# Reshaping a nanobody against elongation factor P

A tyrosine on one strand of the target, elongation factor P from Bacteria candidate phyla, sits amid a cluster of nanobody side chains. Nearby, the nanobody's CDR3 loop runs along another target strand.

Target sequence: MASFTDQIKKDMYIKIDGSVYLVTDRRYKTQGRQGGLIIFGAKNIETGQLINQTVKAGTKFEEVETSYSEMQYLYVDGESAYFMNTSTYETIPVNLEMIGDYAQYLKEGDKYLVMFYEGKPVNLRKNSTVELKVVESVDAVKGDTANSATKIVTTETGYKVKVPLFIKQGDVLVINTETGEYSGRA

Starting nanobody: QVQLQESGGGLVQPGGSLRLSCAASGSTSGIKQMGWYRQDPGKGRELVALIKNDGSTHYAGSVKGRFTISRDNAKNTVYLEMSSLKPEDTAVYYCNAEVKKTEYSGKFFWGQGTQVTVSS

Residues are numbered sequentially along each chain, not by an antibody scheme. All structures and outcomes here are computed from predicted interfaces, not measured.

That tyrosine is the target's Tyr75, met by the binder's Gln33, Leu47, Leu50 and His58. Each trial changes the binder and is compared with the baseline, the best design so far.

## Trial 1: G106L

With G106L in CDR3, computed binding goes down. The binder's Gly106 hydrogen-bonds through its backbone to the target's Thr91, whereas the leucine variant cannot be placed reliably on the target. Glycine may allow a close approach that a side chain obstructs.

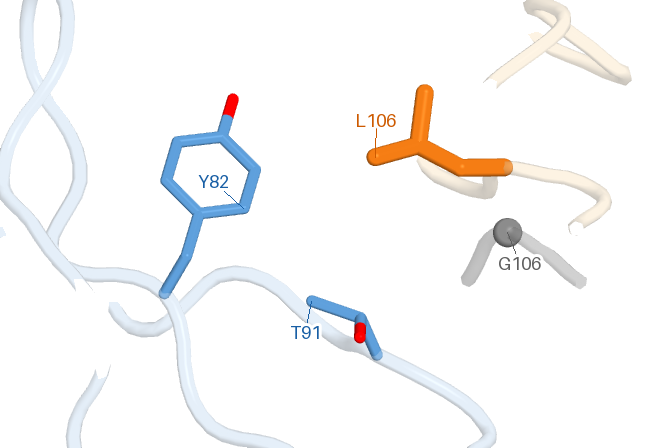
G106L near the target's Tyr82 and Thr91, with the old side chain in gray, the new one in orange and target residues in blue. In every panel, a dashed line is a polar contact in that particular model; the text goes by what most predictions agree on, which may be fewer bonds.

## Trial 2: L50D

L50D, in CDR2, is predicted to destabilize the complex. Leu50 rests against the target's Tyr75, and with aspartate the model finds no dependable arrangement. A short, charged side chain is probably a poor substitute for hydrocarbon against an aromatic ring.

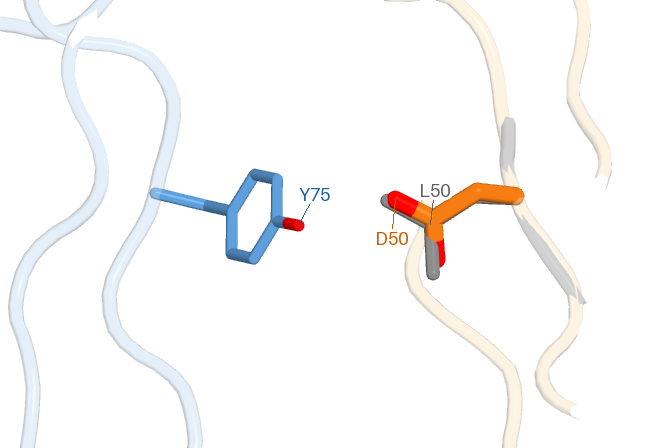
L50D beside the target's Tyr75, with the variant laid onto the baseline pose.

## Trial 3: L50E

Predicted binding is weaker with L50E. Glutamate reaches farther than aspartate, yet the docking is again uncertain. This suggests that the trouble lies in replacing leucine's nonpolar contact with the target's Tyr75 by a charge, rather than in length.

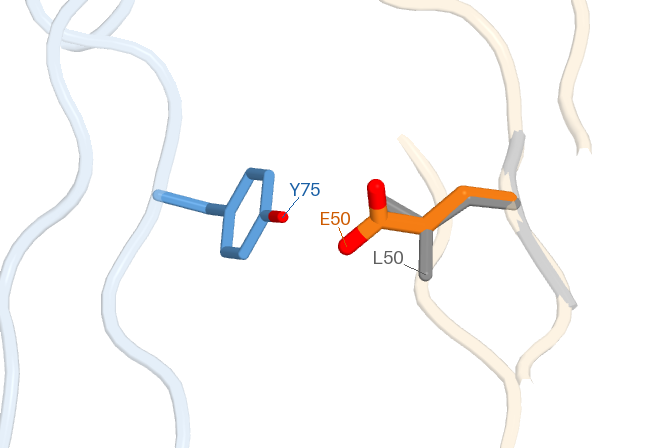
L50E and the target's Tyr75, with the variant overlaid on the baseline pose.

## Trial 4: S105A

S105A, in CDR3, is predicted to be harmless, scoring about level with the baseline. Ser105 only grazes the target's Glu90, Thr91 and Ile92, while alanine settles against Glu90. The hydroxyl seems dispensable in this design, but removing it brings no gain, so serine stays.

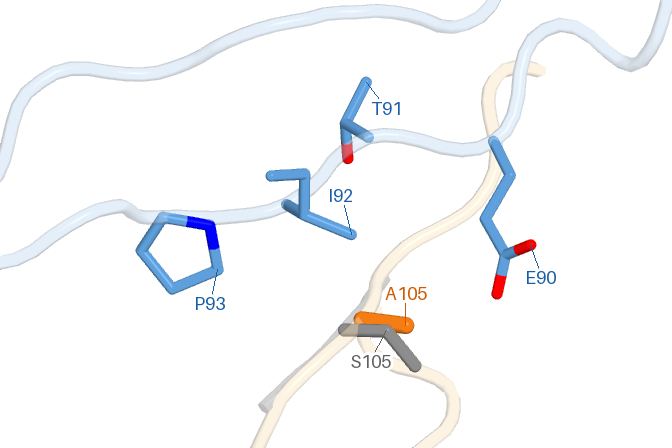
S105A alongside the target's Glu90, Thr91, Ile92 and Pro93.

## Trial 5: G106K

G106K reduces predicted binding. Where glycine bonds to the target's Thr91, lysine leaves the complex without a well-defined structure. Since a flexible, charged side chain loses as leucine does, limited room is a likelier cause than polarity.

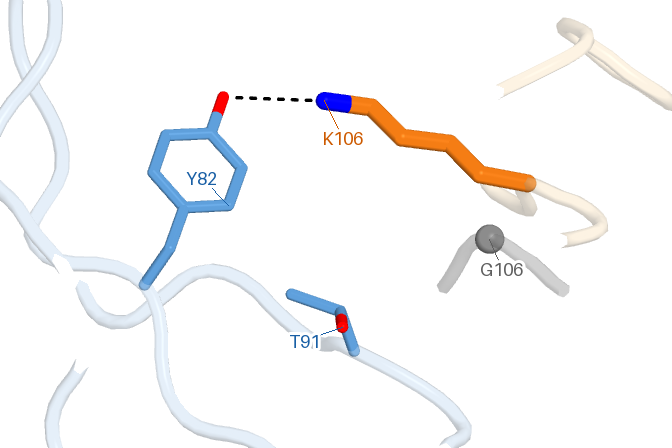
G106K near the target's Tyr82 and Thr91.

## Trial 6: K52Y and G106S

Together, K52Y and G106S are predicted to be harmful. Lys52 in CDR2 forms a salt bridge with the target's Asp77, which tyrosine cannot reproduce, and serine adds a side chain where Gly106 meets the target's Thr91. No trustworthy pose emerges, and either change could be responsible.

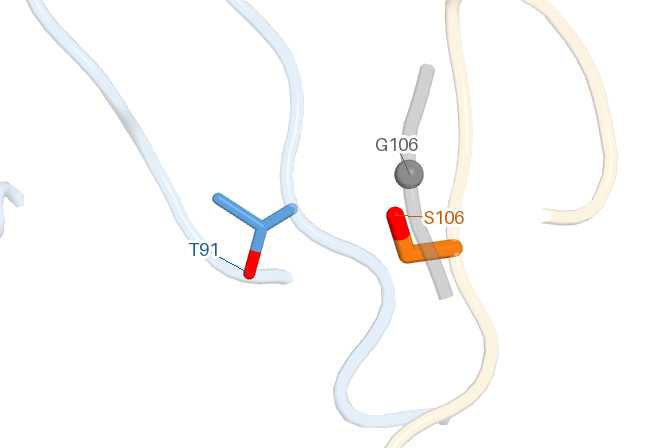
G106S next to the target's Thr91.

## Trial 7: L50Q and S105D

Computed binding falls with L50Q and S105D. Glutamine puts a polar amide where Leu50 touches the target's Tyr75, and aspartate brings a negative charge close to the target's Glu90, which Ser105 skims. Both are plausible liabilities, but the variant's placement is too uncertain to show either at work.

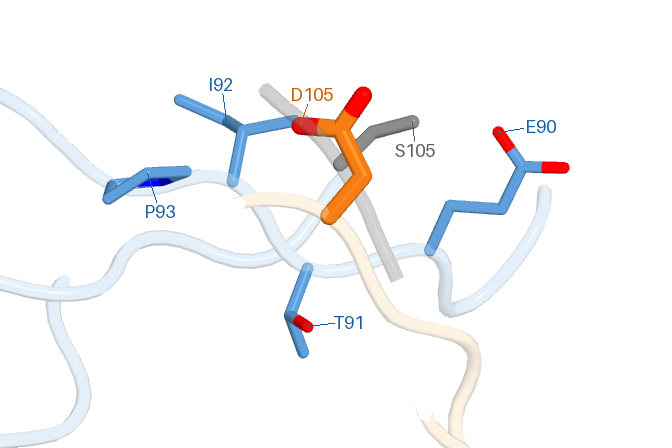
S105D with the target's Glu90, Thr91, Ile92 and Pro93.

## Trial 8: K52N and Y104F

Pairing K52N with Y104F weakens predicted binding. Asparagine lacks the charge that links Lys52 to the target's Asp77. Phenylalanine keeps the ring that Tyr104, in CDR3, lays against the target's Lys120 and Pro121, but drops the hydroxyl. The model cannot settle on a pose, and the two effects cannot be separated.

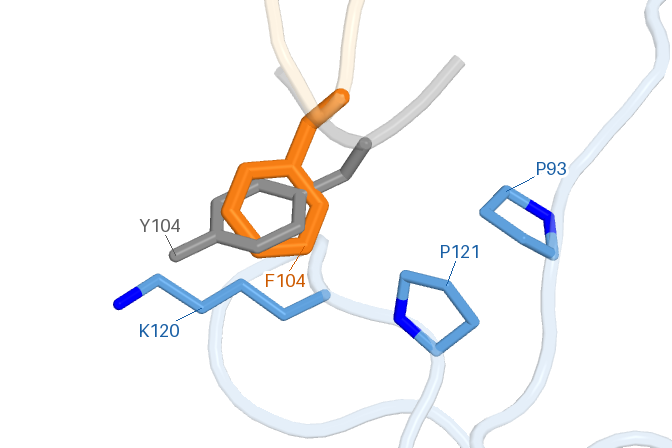
Y104F near the target's Pro93, Lys120 and Pro121, with the variant superimposed on the baseline pose.

## Trial 9: Q33M and E98R

Q33M and E98R are jointly predicted to destabilize the complex. In the baseline, Gln33 in CDR1 hydrogen-bonds to the target's Tyr75, and Glu98 in CDR3 to the target's Thr91. Methionine removes the amide, while arginine replaces an acceptor with a longer, positively charged donor. The resulting structure is unreliable, and neither change can be singled out. The starting design remains the baseline.

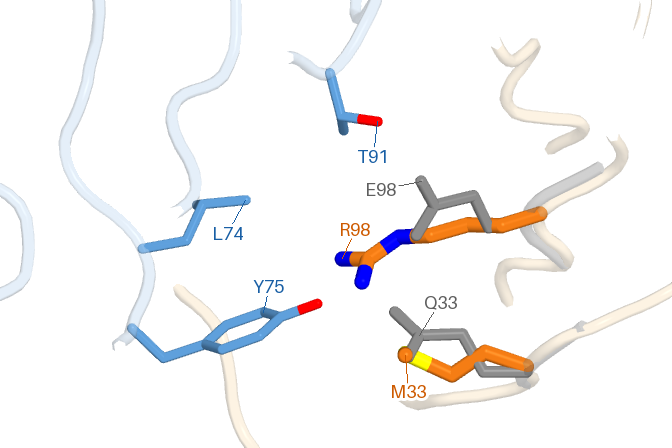
E98R and Q33M with the target's Leu74, Tyr75 and Thr91, the variant laid onto the baseline pose.

## Trial 10: Y104W and F108L

With Y104W and F108L, both in CDR3, predicted binding is much stronger. Tryptophan keeps tyrosine's contacts with the target's Lys120 and Pro121 and extends to Ile92, Pro93 and Gly119. Leu108 touches the target's Met84 and Thr91, as phenylalanine did, and adds a hydrogen bond between its backbone and that of the target's Tyr89.

The broad indole ring plausibly covers the proline-bearing patch more fully, while the smaller leucine may let the backbones draw closer. The credit belongs to the pair, and both enter the baseline.

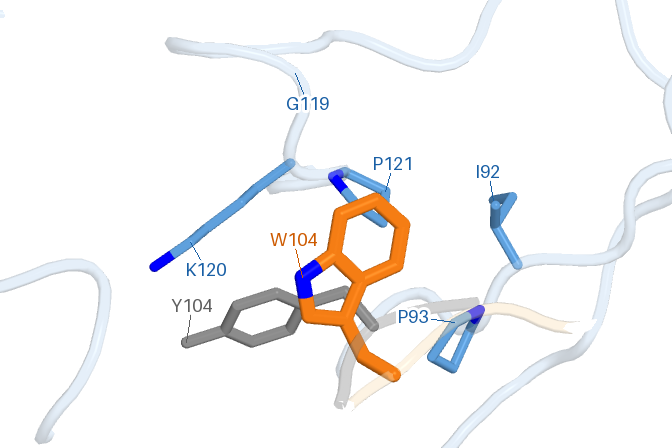
Y104W among the target's Ile92, Pro93, Gly119, Lys120 and Pro121.

## Trial 11: Q33S

Computed binding goes up with Q33S. Gln33's hydrogen bond to the target's Tyr75 disappears, and serine makes no lasting contact with the target, so the contacts do not explain the gain. A modelled hydrogen bond is not always worth keeping. Ser33 is carried forward.

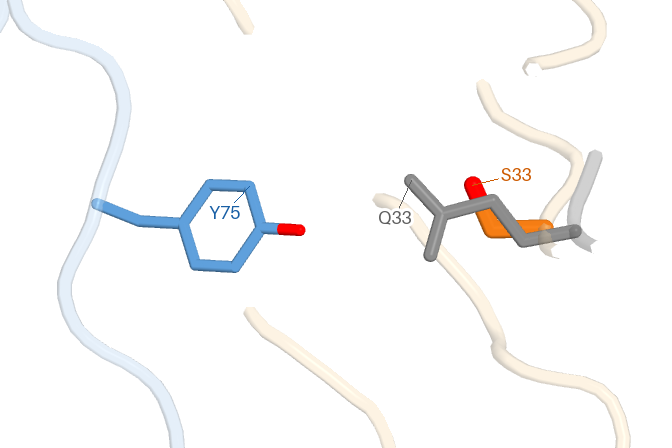
Q33S near the target's Tyr75.

## Trial 12: L108Q

L108Q is predicted to be harmful. Glutamine retains leucine's contacts with the target's Met84 and Thr91, and the backbone bond to the target's Tyr89. The difference is probably chemical: an amide pressed against methionine gives up water without finding an equally good partner. Leu108 stays.

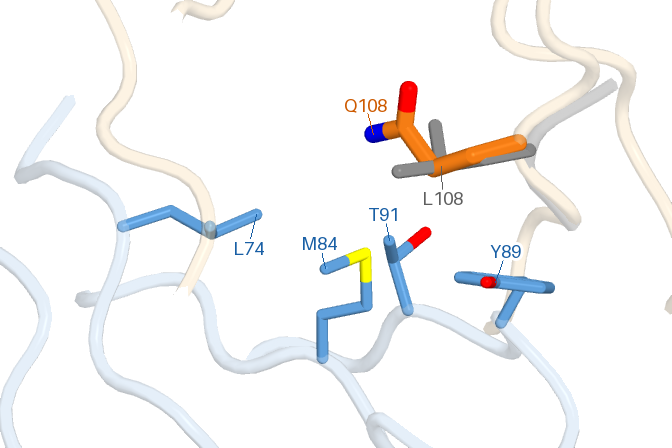
L108Q amid the target's Leu74, Met84, Tyr89 and Thr91.

## Trial 13: K107L

Predicted binding is improved by K107L in CDR3. Lysine and leucine alike only brush the target's Thr88, Tyr89, Glu90 and Thr91. Elsewhere, the binder's Lys52 gains a hydrogen bond to the target's Tyr75. The benefit may be indirect, perhaps through a small shift in how the nanobody sits. Leu107 joins the baseline.

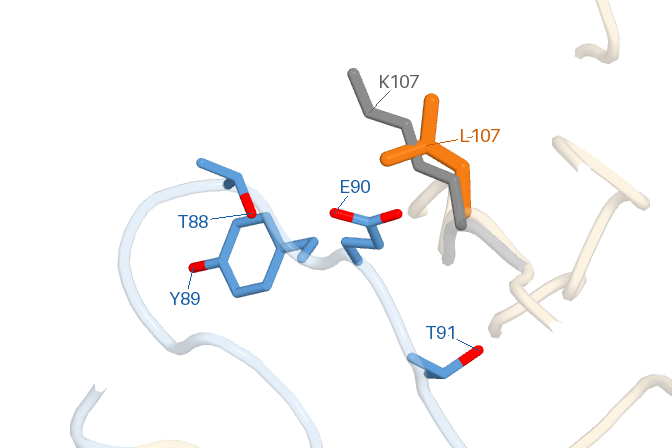
K107L beside the target's Thr88, Tyr89, Glu90 and Thr91.

## Trial 14: W104Q and S105Y

Computed binding drops sharply with W104Q and S105Y. In this baseline, Trp104 covers the target's Pro93, Lys120 and Pro121, but glutamine reaches only Lys120. Ser105 by now hydrogen-bonds to the target's Glu90, whereas tyrosine merely leans on it.

The binder's Leu107 gains contact with Glu90, but its Lys101 no longer nestles against that residue, and its Lys52 loses both its packing and its hydrogen bond with the target's Tyr75. Lost ring surface at 104 and added bulk at 105 may each contribute.

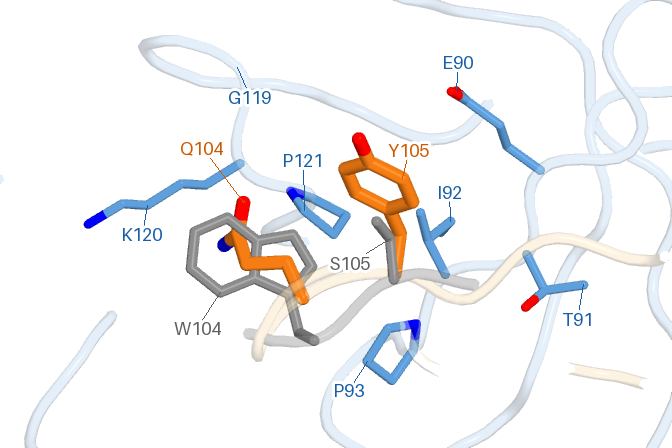
W104Q and S105Y with the target's Glu90 to Pro93 and Gly119 to Pro121.

## Trial 15: G106L

On the current baseline, G106L is predicted to destabilize the complex severely. Leucine keeps the backbone-to-backbone bond with the target's Thr91 but loses glycine's other hydrogen bond to it. Farther away, the binder's Tyr37 and Leu47 part from the target's Met84 and Leu74, respectively, and Lys52's bond to the target's Tyr75 breaks. Accommodating a side chain here seems to nudge the whole nanobody out of place.

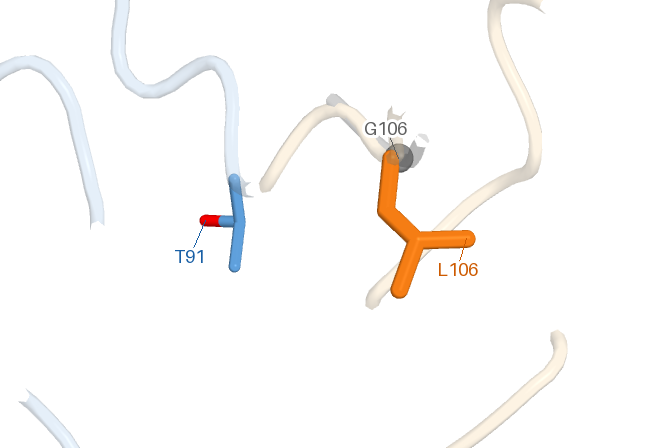
G106L against the target's Thr91.

## Trial 16: S105Q

S105Q makes predicted binding far weaker. Serine's hydrogen bond and close fit with the target's Glu90 give way to glancing contact with Glu90, Thr91 and Ile92. The binder's Trp104 picks up the target's Ile92, and Leu107 picks up Tyr89 and Glu90, but the same contacts of Tyr37, Leu47 and Lys52 vanish as in trial 15. Because alanine was tolerated earlier, size probably matters more here than the hydrogen bond.

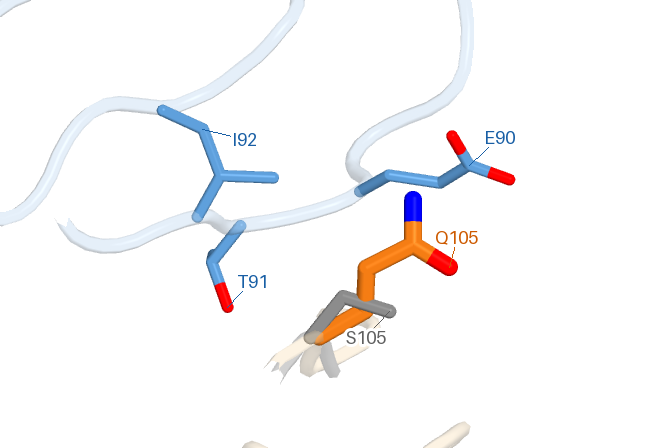
S105Q next to the target's Glu90, Thr91 and Ile92.

## The resulting design

The best design comes from trial 13 and carries Q33S, Y104W, K107L and F108L. Its predicted binding is much stronger than that of the starting nanobody, although the modelled interface is only moderately confident.

Final nanobody: QVQLQESGGGLVQPGGSLRLSCAASGSTSGIKSMGWYRQDPGKGRELVALIKNDGSTHYAGSVKGRFTISRDNAKNTVYLEMSSLKPEDTAVYYCNAEVKKTEWSGLLFWGQGTQVTVSS

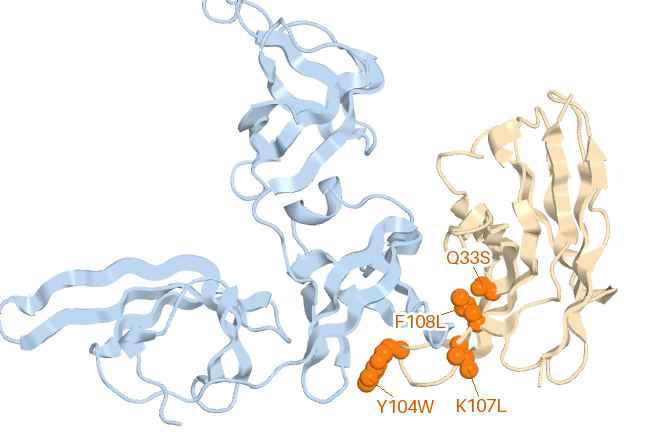
The whole final complex, with the target in pale blue, the binder in pale orange and the side chains that differ from the start as orange spheres.

## What this target wants

The predictions favor a CDR3 that lies close along the target's Tyr89 to Thr91, held by backbone bonds from binder positions 106 and 108. They favor glycine at 106, a small residue at 105 and nonpolar leucine at 108, against the target's Met84. Tryptophan at 104 suits the target's Pro93, Lys120 and Pro121, though its gain was seen only together with Leu108.

Around the target's Tyr75, the models prefer hydrophobic leucine at binder position 50, accompanied by Leu47 and His58. The binder's Lys52, Glu98 and Lys101 supply polar partners for the target's Asp77, Thr91 and Glu90, respectively, though none was changed alone. Serine at 33 and leucine at 107 are favored despite little direct contact.

The predictions argue against acids at 50, a polar amide at 108, bulk at 105 and side chains at 106, where a local change can cost contacts across the interface.